# Shaping a minibinder against RusA

A phenylalanine, carrying its broad aromatic ring on a helix, was the most distinctive residue of this site on bacterial endodeoxyribonuclease RusA, an enzyme that resolves Holliday junctions.

Target sequence: MTVESLKIVLTGETPSKKNSRVVDRRTGRTFPSAAFRKWHDEKVFEALTNCRGGIPQPPLKIRFVFTHGDLRRRDSDNQASSVLDLLVDTKIIPDDGWNVVRNIEIANGYEKGKPSVSVEISAAE

Starting minibinder, 89 residues: MSKEKKEIIEIAKEAFSILKILYESGDEEGFKELMKLYGEKLKKKAEKYGLDPNFTYLIERAFTNKKVVKLMVSNDKKREKFLKRLKEL

A model of the two together, with the target as the first chain:
């Protein structure tokens, strides 16, 4: 078993890409909210500069630990999807299809006023 | 810190100084071109010196992301964090 893994910690509560979209009332089309785009742009820098560890080769296992800053209801898969998009957009991983990302684990915790997400990327079997 | 890593860090600082001038002048084409040239130069040197692959990957990923480089040239705290991270690797 290799000990090589890539670890990233992103501060703040991860918004849901799905729930952060707005509808153009004239056309019915959707687009990301300004708040979601701002989060994404800020976290691109954070993800690139806070990486620690080795770069595993696909296929990958990705473990998310979401630490929530409040007790509001959130869909865990929607938050994970937002972070996966970020990992692809930064080229930290090449793609989020199952041929690359074989396993995904999601855990949730709580620390009042101190939201974050911890991402660990390792080789899958 | 090794002489090789110090050399690369100094070239990165030089890159940010020049890129800041291009950013402030609004020269988007010059910014993109020089960003690419410095990214390639720094990557090649890191590979030639056999530095930690994470060092090389950080350079490559950062310098291929225009938004990240623009932030580093316009925000002293972000630039110093990036340089500190390189020094740590």
């Amino acid at each position: 078993m290799t000990v090589e893994s890539l670890k990233i910690v992103l501060t703040g509560e991860t918004p849901s890409k799905k729930n952060s979209r707005v509808v153009d009332r004239r056309t019915g089309r959707t687009f990301p909210s300004a708040a979601f785009r701002k989060w994404h742009d800020e976290k691109v820098f954070e993800a690139l500069t806070n990486c620690r560890g080795g770069i595993p080769q696909p296929p990958l296992k990705i473990r998310f630990v979401f630490t929530h800053g409040d007790l509001r209801r959130r869909d865990s898969d929607n938050q994970a999807s937002s972070v996966l998009d970020l990992l692809v957009d930064t080229k930290i991983i090449p793609d989020d299809g199952w041929n690359v990302v074989r396993n995904i684990e999601i855990a949730n915790g709580y620390e009042k006023g101190k939201p974050s997400v911890s991402v660990e990327i390792s080789a899958a079997e | 810190m090794s002489k090789e890593k110090k050399e690369i860090i100094e070239i990165a600082k030089e890159a940010f100084s020049i890129l800041k001038i291009l950013y402030e002048s609004g020269d988007e084409e010059g910014f993109k071109e020089l960003m690419k040239l410095y990214g390639e130069k720094l990557k090649k040197k890191a590979e030639k010196y056999g530095l930690d692959p994470n060092f090389t990957y950080l350079i490559e990923r950062a310098f291929t992301n225009k938004k990240v480089v623009k932030l580093m040239v316009s925000n002293d705290k972000k630039r110093e964090k990036f340089l500190k991270r390189l020094k740590e690797l």

All structures and binding effects described here were predicted by a model, and none was measured in a laboratory. Each design made one swap in the binder and was compared with the baseline, the best design up to that point.

## Design 1: Glu29→Lys

Glu29→Lys, in binder helix 2, was computed to be neutral. The model could not place the binder reliably on the target with either charge, so there were no contacts to interpret. The starting sequence remained the baseline.

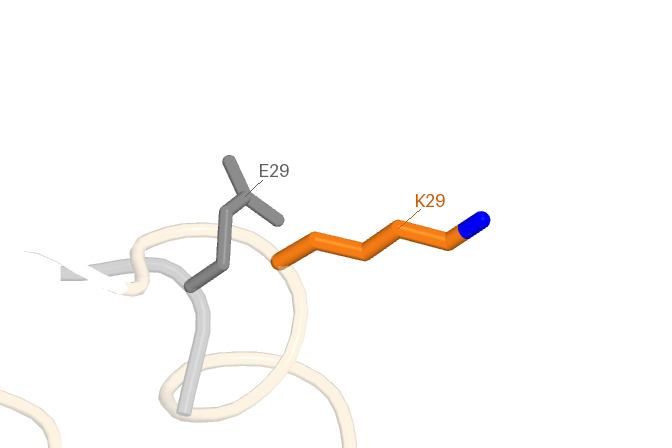
Glu29→Lys, with the old side chain gray and the new one orange; target residues, blue in close-ups, were too distant to draw. Here and below, any dashes link polar atoms that lie close in one sampled model; the text follows the consensus of the predictions, so the two can differ.

## Design 2: Asn54→Met

In helix 3, Asn54→Met was computed to be strongly favorable. The binder now took up a defined position, with Met54 resting against Ile55 in a target loop. A flexible, nonpolar side chain probably suited that hydrophobic neighbor better than a short amide did. Met54 was carried forward.

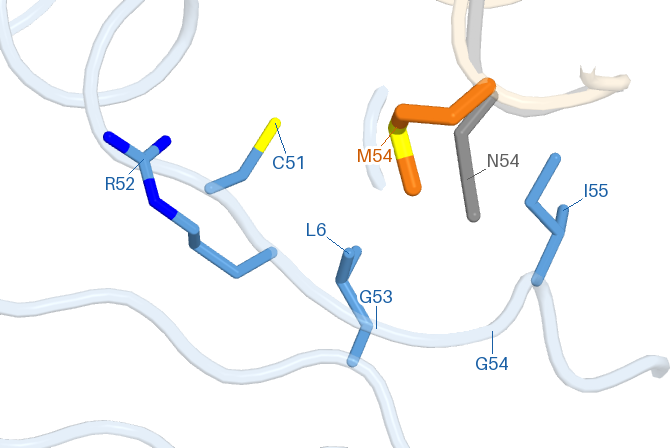
Asn54→Met beside target Leu6 and the loop from Cys51 to Ile55.

## Design 3: Phe82→Asp

The helix 5 swap Phe82→Asp was computed to be highly unfavorable and was dropped. Phe82 had lain against target Thr49, whereas with aspartate no dependable arrangement of the complex emerged. Replacing a large ring with a small, charged group likely removed important nonpolar packing.

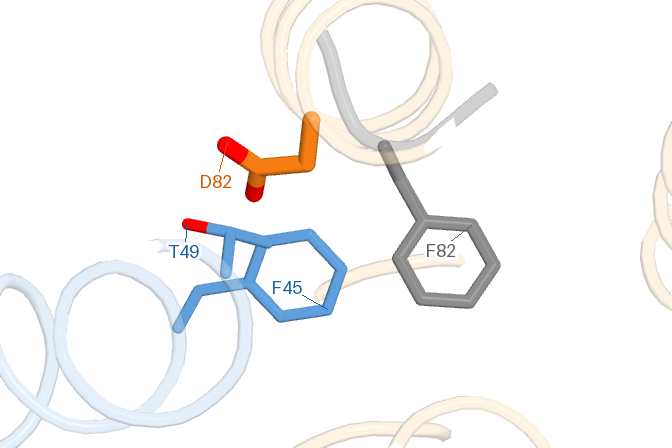
Phe82→Asp with target Phe45 and Thr49.

## Design 4: Met54→Ser

Met54→Ser was computed to be very unfavorable, so methionine stayed. Serine traded the packing against target Ile55 for a hydrogen bond to the target's Arg52 backbone. Binder Tyr57 shifted from Ile55 to target Gly53 and Gly54, and binder Leu58 met target Leu48. The hydrogen bonds from binder Tyr57 and Arg61 to the target backbone at Ile92 and Lys91 disappeared, suggesting that methionine had helped position helix 3.

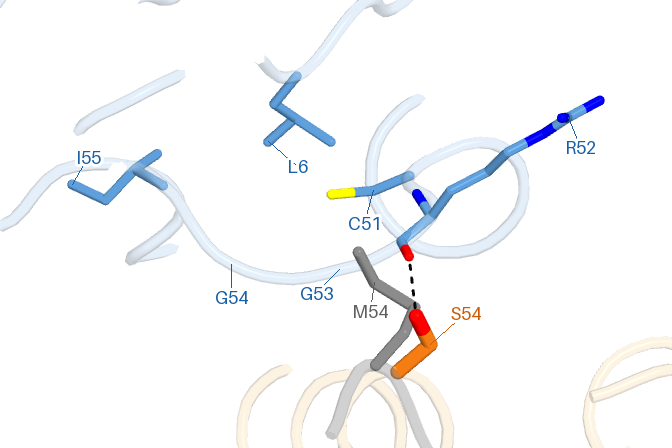
Met54→Ser near target Leu6, Arg52 and Ile55.

## Design 5: Arg85→Leu

For Arg85→Leu in helix 5, the computed effect was negligible, and the baseline stood. Arginine had donated a hydrogen bond to the target's Cys51 backbone while lying against the similarly charged target Arg52. Leucine instead touched target Thr49. Relief from repulsion and new packing may have offset the lost bond.

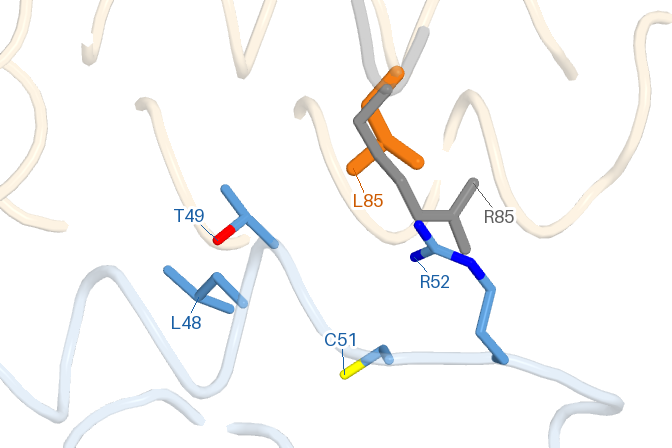
Arg85→Leu with target Thr49, Cys51 and Arg52.

## Design 6: Lys81→Tyr

Lys81→Tyr, also in helix 5, was computed to be neutral and was not kept. Lysine had only grazed target Phe45, Thr49 and Asn50; tyrosine pressed against them and hydrogen-bonded to Asn50. Helix 3 gained packing at target Cys51 and Arg52, but binder Tyr57 lost its bond to the target's Ile92 backbone, perhaps cancelling the gains.

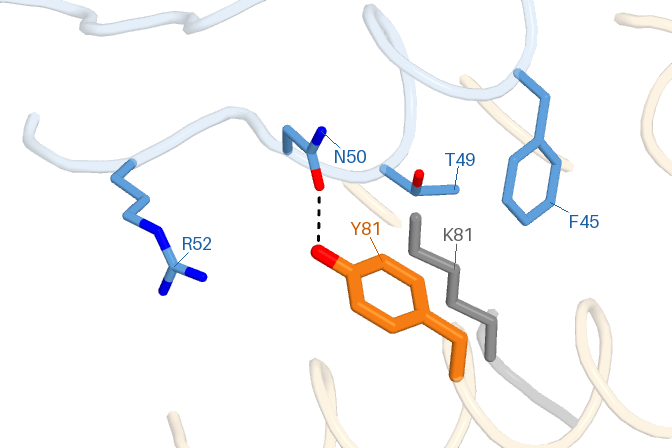
Lys81→Tyr beside target Phe45, Thr49 and Asn50.

## Design 7: Lys78→Arg

The Lys78→Arg swap in helix 5 made little computed difference, leaving the baseline unchanged. Both long, positive side chains leaned on target Phe45 and seemed interchangeable there. Elsewhere, binder Met54 reached target Arg52 and binder Asn65 bonded to the target's Asp89 backbone, while binder Arg61 left target Leu48.

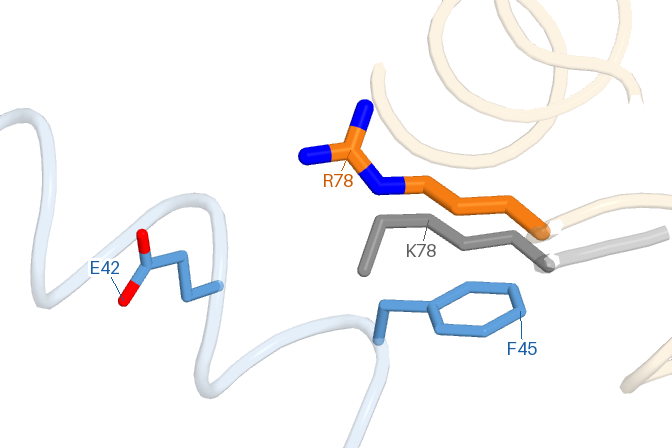
Lys78→Arg with target Glu42 and Phe45.

## Design 8: Lys67→Thr

In helix 4, Lys67→Thr was computed to be favorable, and it joined Met54 in the baseline. Threonine stayed against target Asp41 but gave up lysine's salt bridge to it, and binder Arg61 lost touch with target Leu48. These contacts did not explain the gain, although exposed salt bridges often contribute little because water competes for both charges.

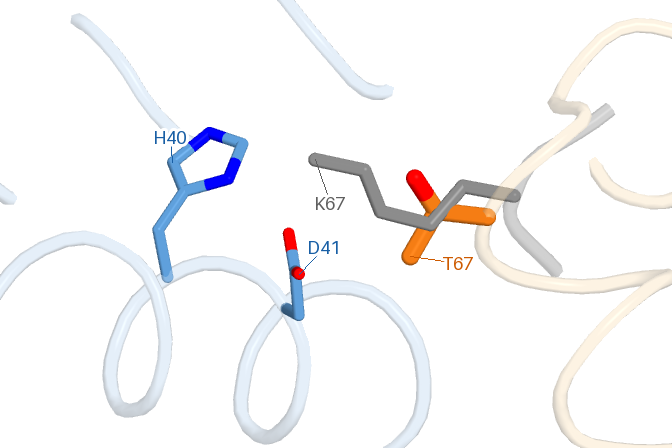
Lys67→Thr next to target His40 and Asp41.

## Design 9: Arg61→Asn

Arg61→Asn, in helix 3, was computed to be strongly unfavorable and was discarded. Arginine had lain along target Lys91 and hydrogen-bonded to its backbone; asparagine touched target Leu48 instead. Binder Met54 and Tyr57 found new contacts, but binder Val68 parted from target Phe45. The shorter side chain probably could not reach the Lys91 backbone.

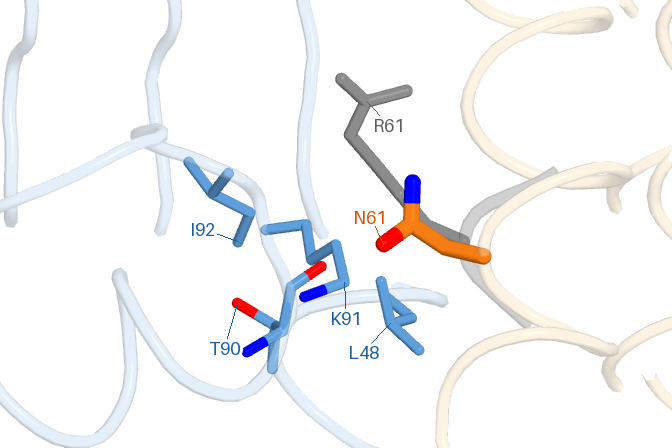
Arg61→Asn among target Leu48, Thr90, Lys91 and Ile92.

## Design 10: Lys44→Ala

No appreciable change was computed for Lys44→Ala in binder helix 2, so lysine remained. Neither residue made a persistent contact with the target, which likely explained the indifference.

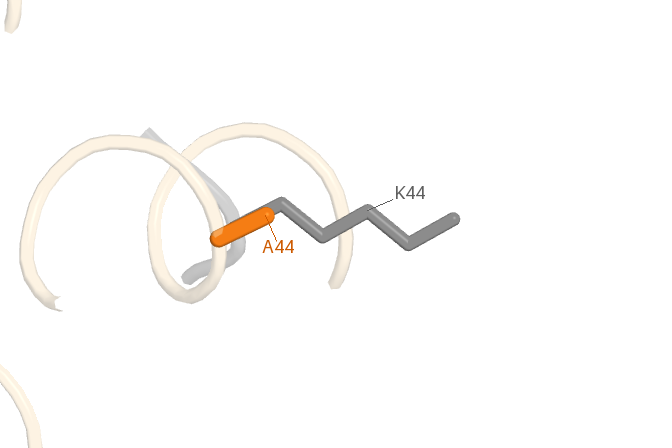
Lys44→Ala, with no target residue near enough to draw.

## Design 11: Lys81→Ile

Lys81→Ile was computed to be favorable and entered the baseline alongside Met54 and Thr67. Where lysine had merely brushed the target, isoleucine settled against its Phe45 and Thr49. Binder Leu71 also reached Phe45, and binder Arg61 regained target Leu48. Unlike the earlier tyrosine, this compact hydrophobic residue added packing without costing Tyr57 its hydrogen bond, a possible reason for the difference.

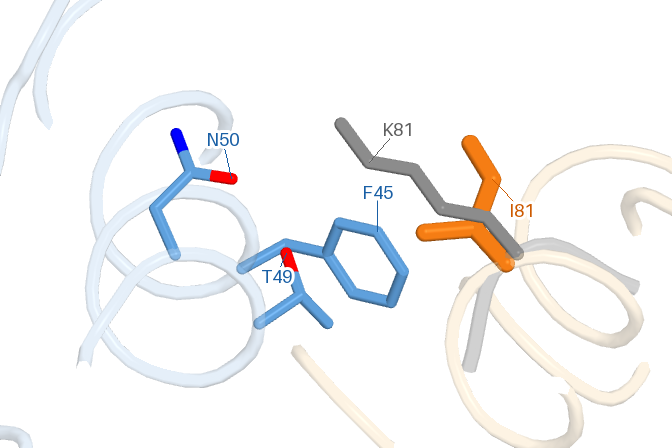
Lys81→Ile with target Phe45, Thr49 and Asn50.

## Design 12: Asn65→His

In the loop between helices 3 and 4, Asn65→His was computed to be unfavorable and was set aside. Asparagine had skimmed target Val44, Asp89 and Thr90, while histidine sat firmly against Val44 and Asp89. Binder Val68 gained target Leu48, but binder Met54 lost target Ile55. The larger ring may have nudged helix 3 out of place.

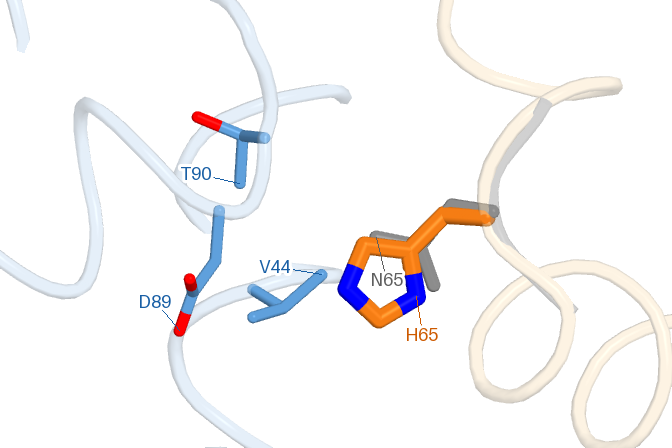
Asn65→His near target Val44, Asp89 and Thr90.

## Design 13: Arg61→Asn

On the baseline that now included Ile81, Arg61→Asn was again computed to be highly unfavorable, and arginine was retained. Asparagine kept the contact with target Leu48 but lost target Lys91, bonding to the neighboring Thr90 backbone instead. Despite new contacts nearby, binder Met54 left target Ile55, binder Tyr57 lost its bond to target Ile92, and binder Val68 left target Val44. The substitute bond apparently could not preserve the wider arrangement.

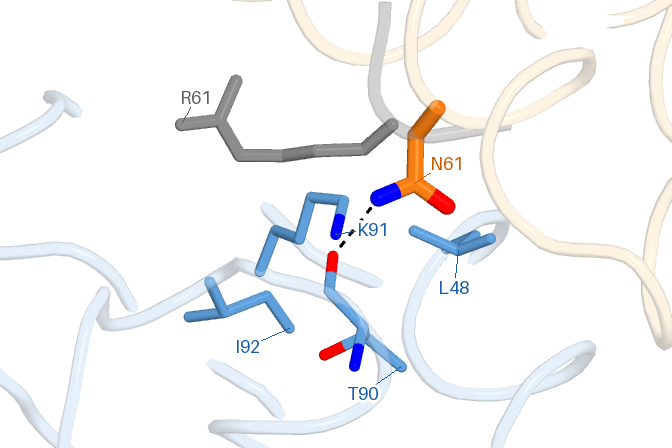
Arg61→Asn with target Leu48 and Thr90 through Ile92.

## Design 14: Ser25→Ala

Ser25→Ala in helix 1 was computed to be neutral and was not adopted. Neither side chain engaged the target consistently. Binder Phe82 lost contact with target Thr49, at no evident predicted cost.

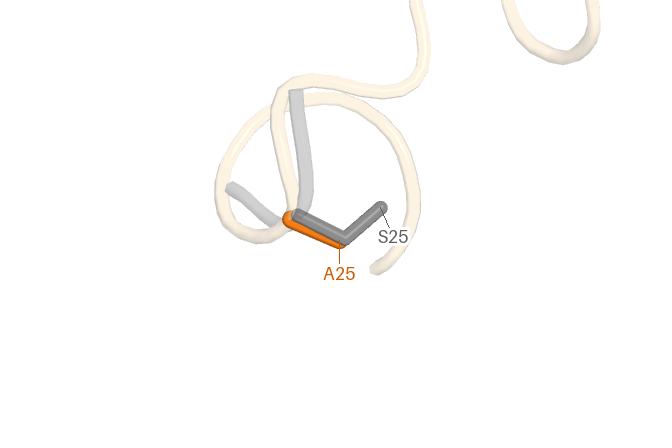
Ser25→Ala, with no target residue within drawing range.

## Design 15: Phe82→Arg

The effect of Phe82→Arg was computed to be very unfavorable, so phenylalanine stayed. Arginine still lay against target Phe45 and Thr49, but binder Ile81 lost Thr49 and binder Tyr57 lost its bond to target Ile92. Together with the aspartate result, this suggested that the position needed a nonpolar surface and tolerated neither charge.

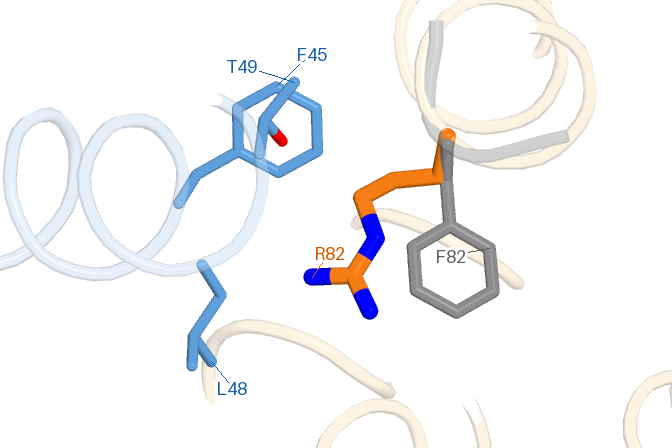
Phe82→Arg beside target Phe45, Leu48 and Thr49.

## Design 16: Asn65→Leu

The loop swap Asn65→Leu was computed to be strongly unfavorable and was rejected. Leucine turned asparagine's glancing contacts with target Val44 and Thr90 into close packing, while binder Met54 separated from target Ile55. As with histidine, added bulk here seemed to disturb the far end of helix 3.

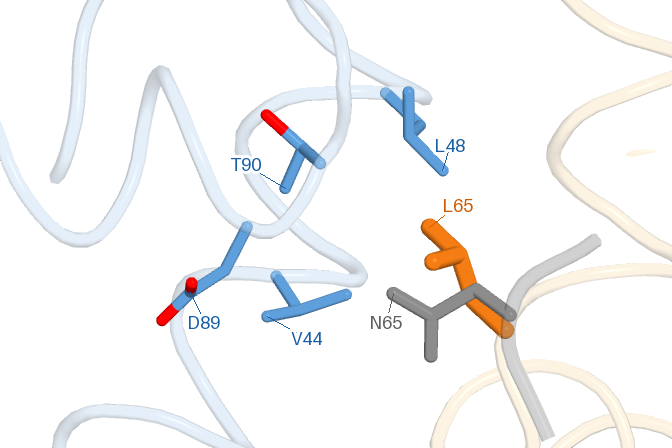
Asn65→Leu among target Val44, Leu48, Asp89 and Thr90.

## Design 17: Thr64→Glu

At the end of helix 3, Thr64→Glu was computed to be neutral, and the baseline held. Glutamate rested against target Lys91, which threonine had scarcely reached. No salt bridge appeared despite the opposite charges, which may be why the closer contact brought no benefit.

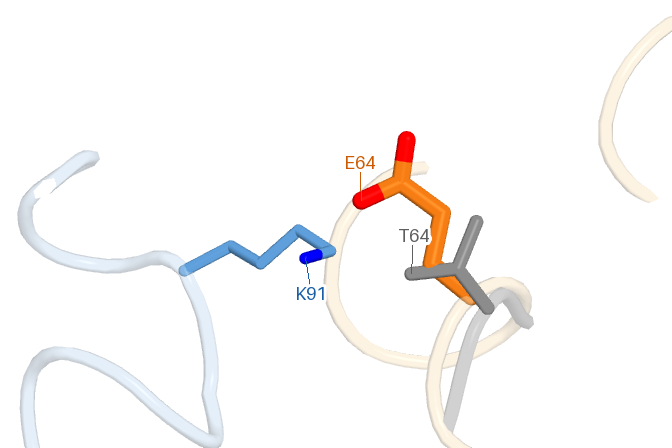
Thr64→Glu next to target Lys91.

## The design with Asn54→Met, Lys67→Thr and Lys81→Ile

The best design combined these three swaps. It was computed to be far more favorable than the start, and its interface was predicted with confidence.

Final sequence: MSKEKKEIIEIAKEAFSILKILYESGDEEGFKELMKLYGEKLKKKAEKYGLDPMFTYLIERAFTNKTVVKLMVSNDKKREIFLKRLKEL

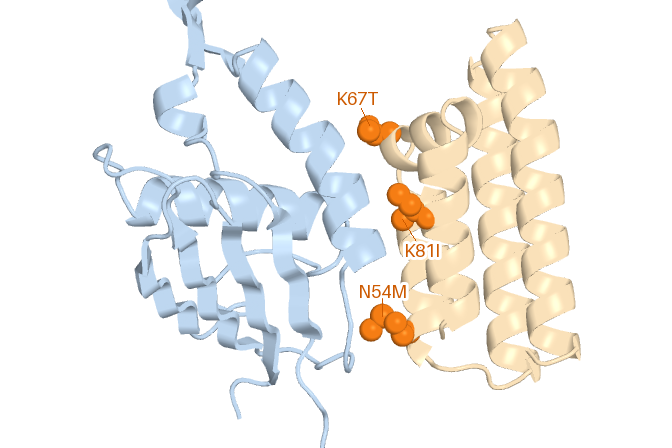
The whole final complex, with the target pale blue, the binder pale orange and the side chains changed from the start as orange spheres.

## What RusA wanted from a binder

The predictions favored a largely hydrophobic cover over target Phe45, supplied by binder Val68, Leu71, Met72, Lys78, Ile81 and Phe82. Position 81 did best with a compact, branched side chain and position 82 with its aromatic ring, both also reaching target Thr49. Lysine and arginine served about equally at 78, as did arginine and leucine at 85. At 67, threonine was preferred to lysine beside target Asp41.

Along binder helix 3, the model favored nonpolar Met54 against target Ile55, aromatic Tyr57 against target Leu6 and Ile55, and the long Arg61 across target Leu48 and Lys91. Tyr57 and Arg61 also hydrogen-bonded to the target backbone at Ile92 and Lys91, respectively.

The predictions argued against short polar residues at binder positions 54 and 61, charge at 82, and extra bulk at 65. Added contacts alone were a poor guide, since several swaps that improved local packing disturbed the modelled interface elsewhere.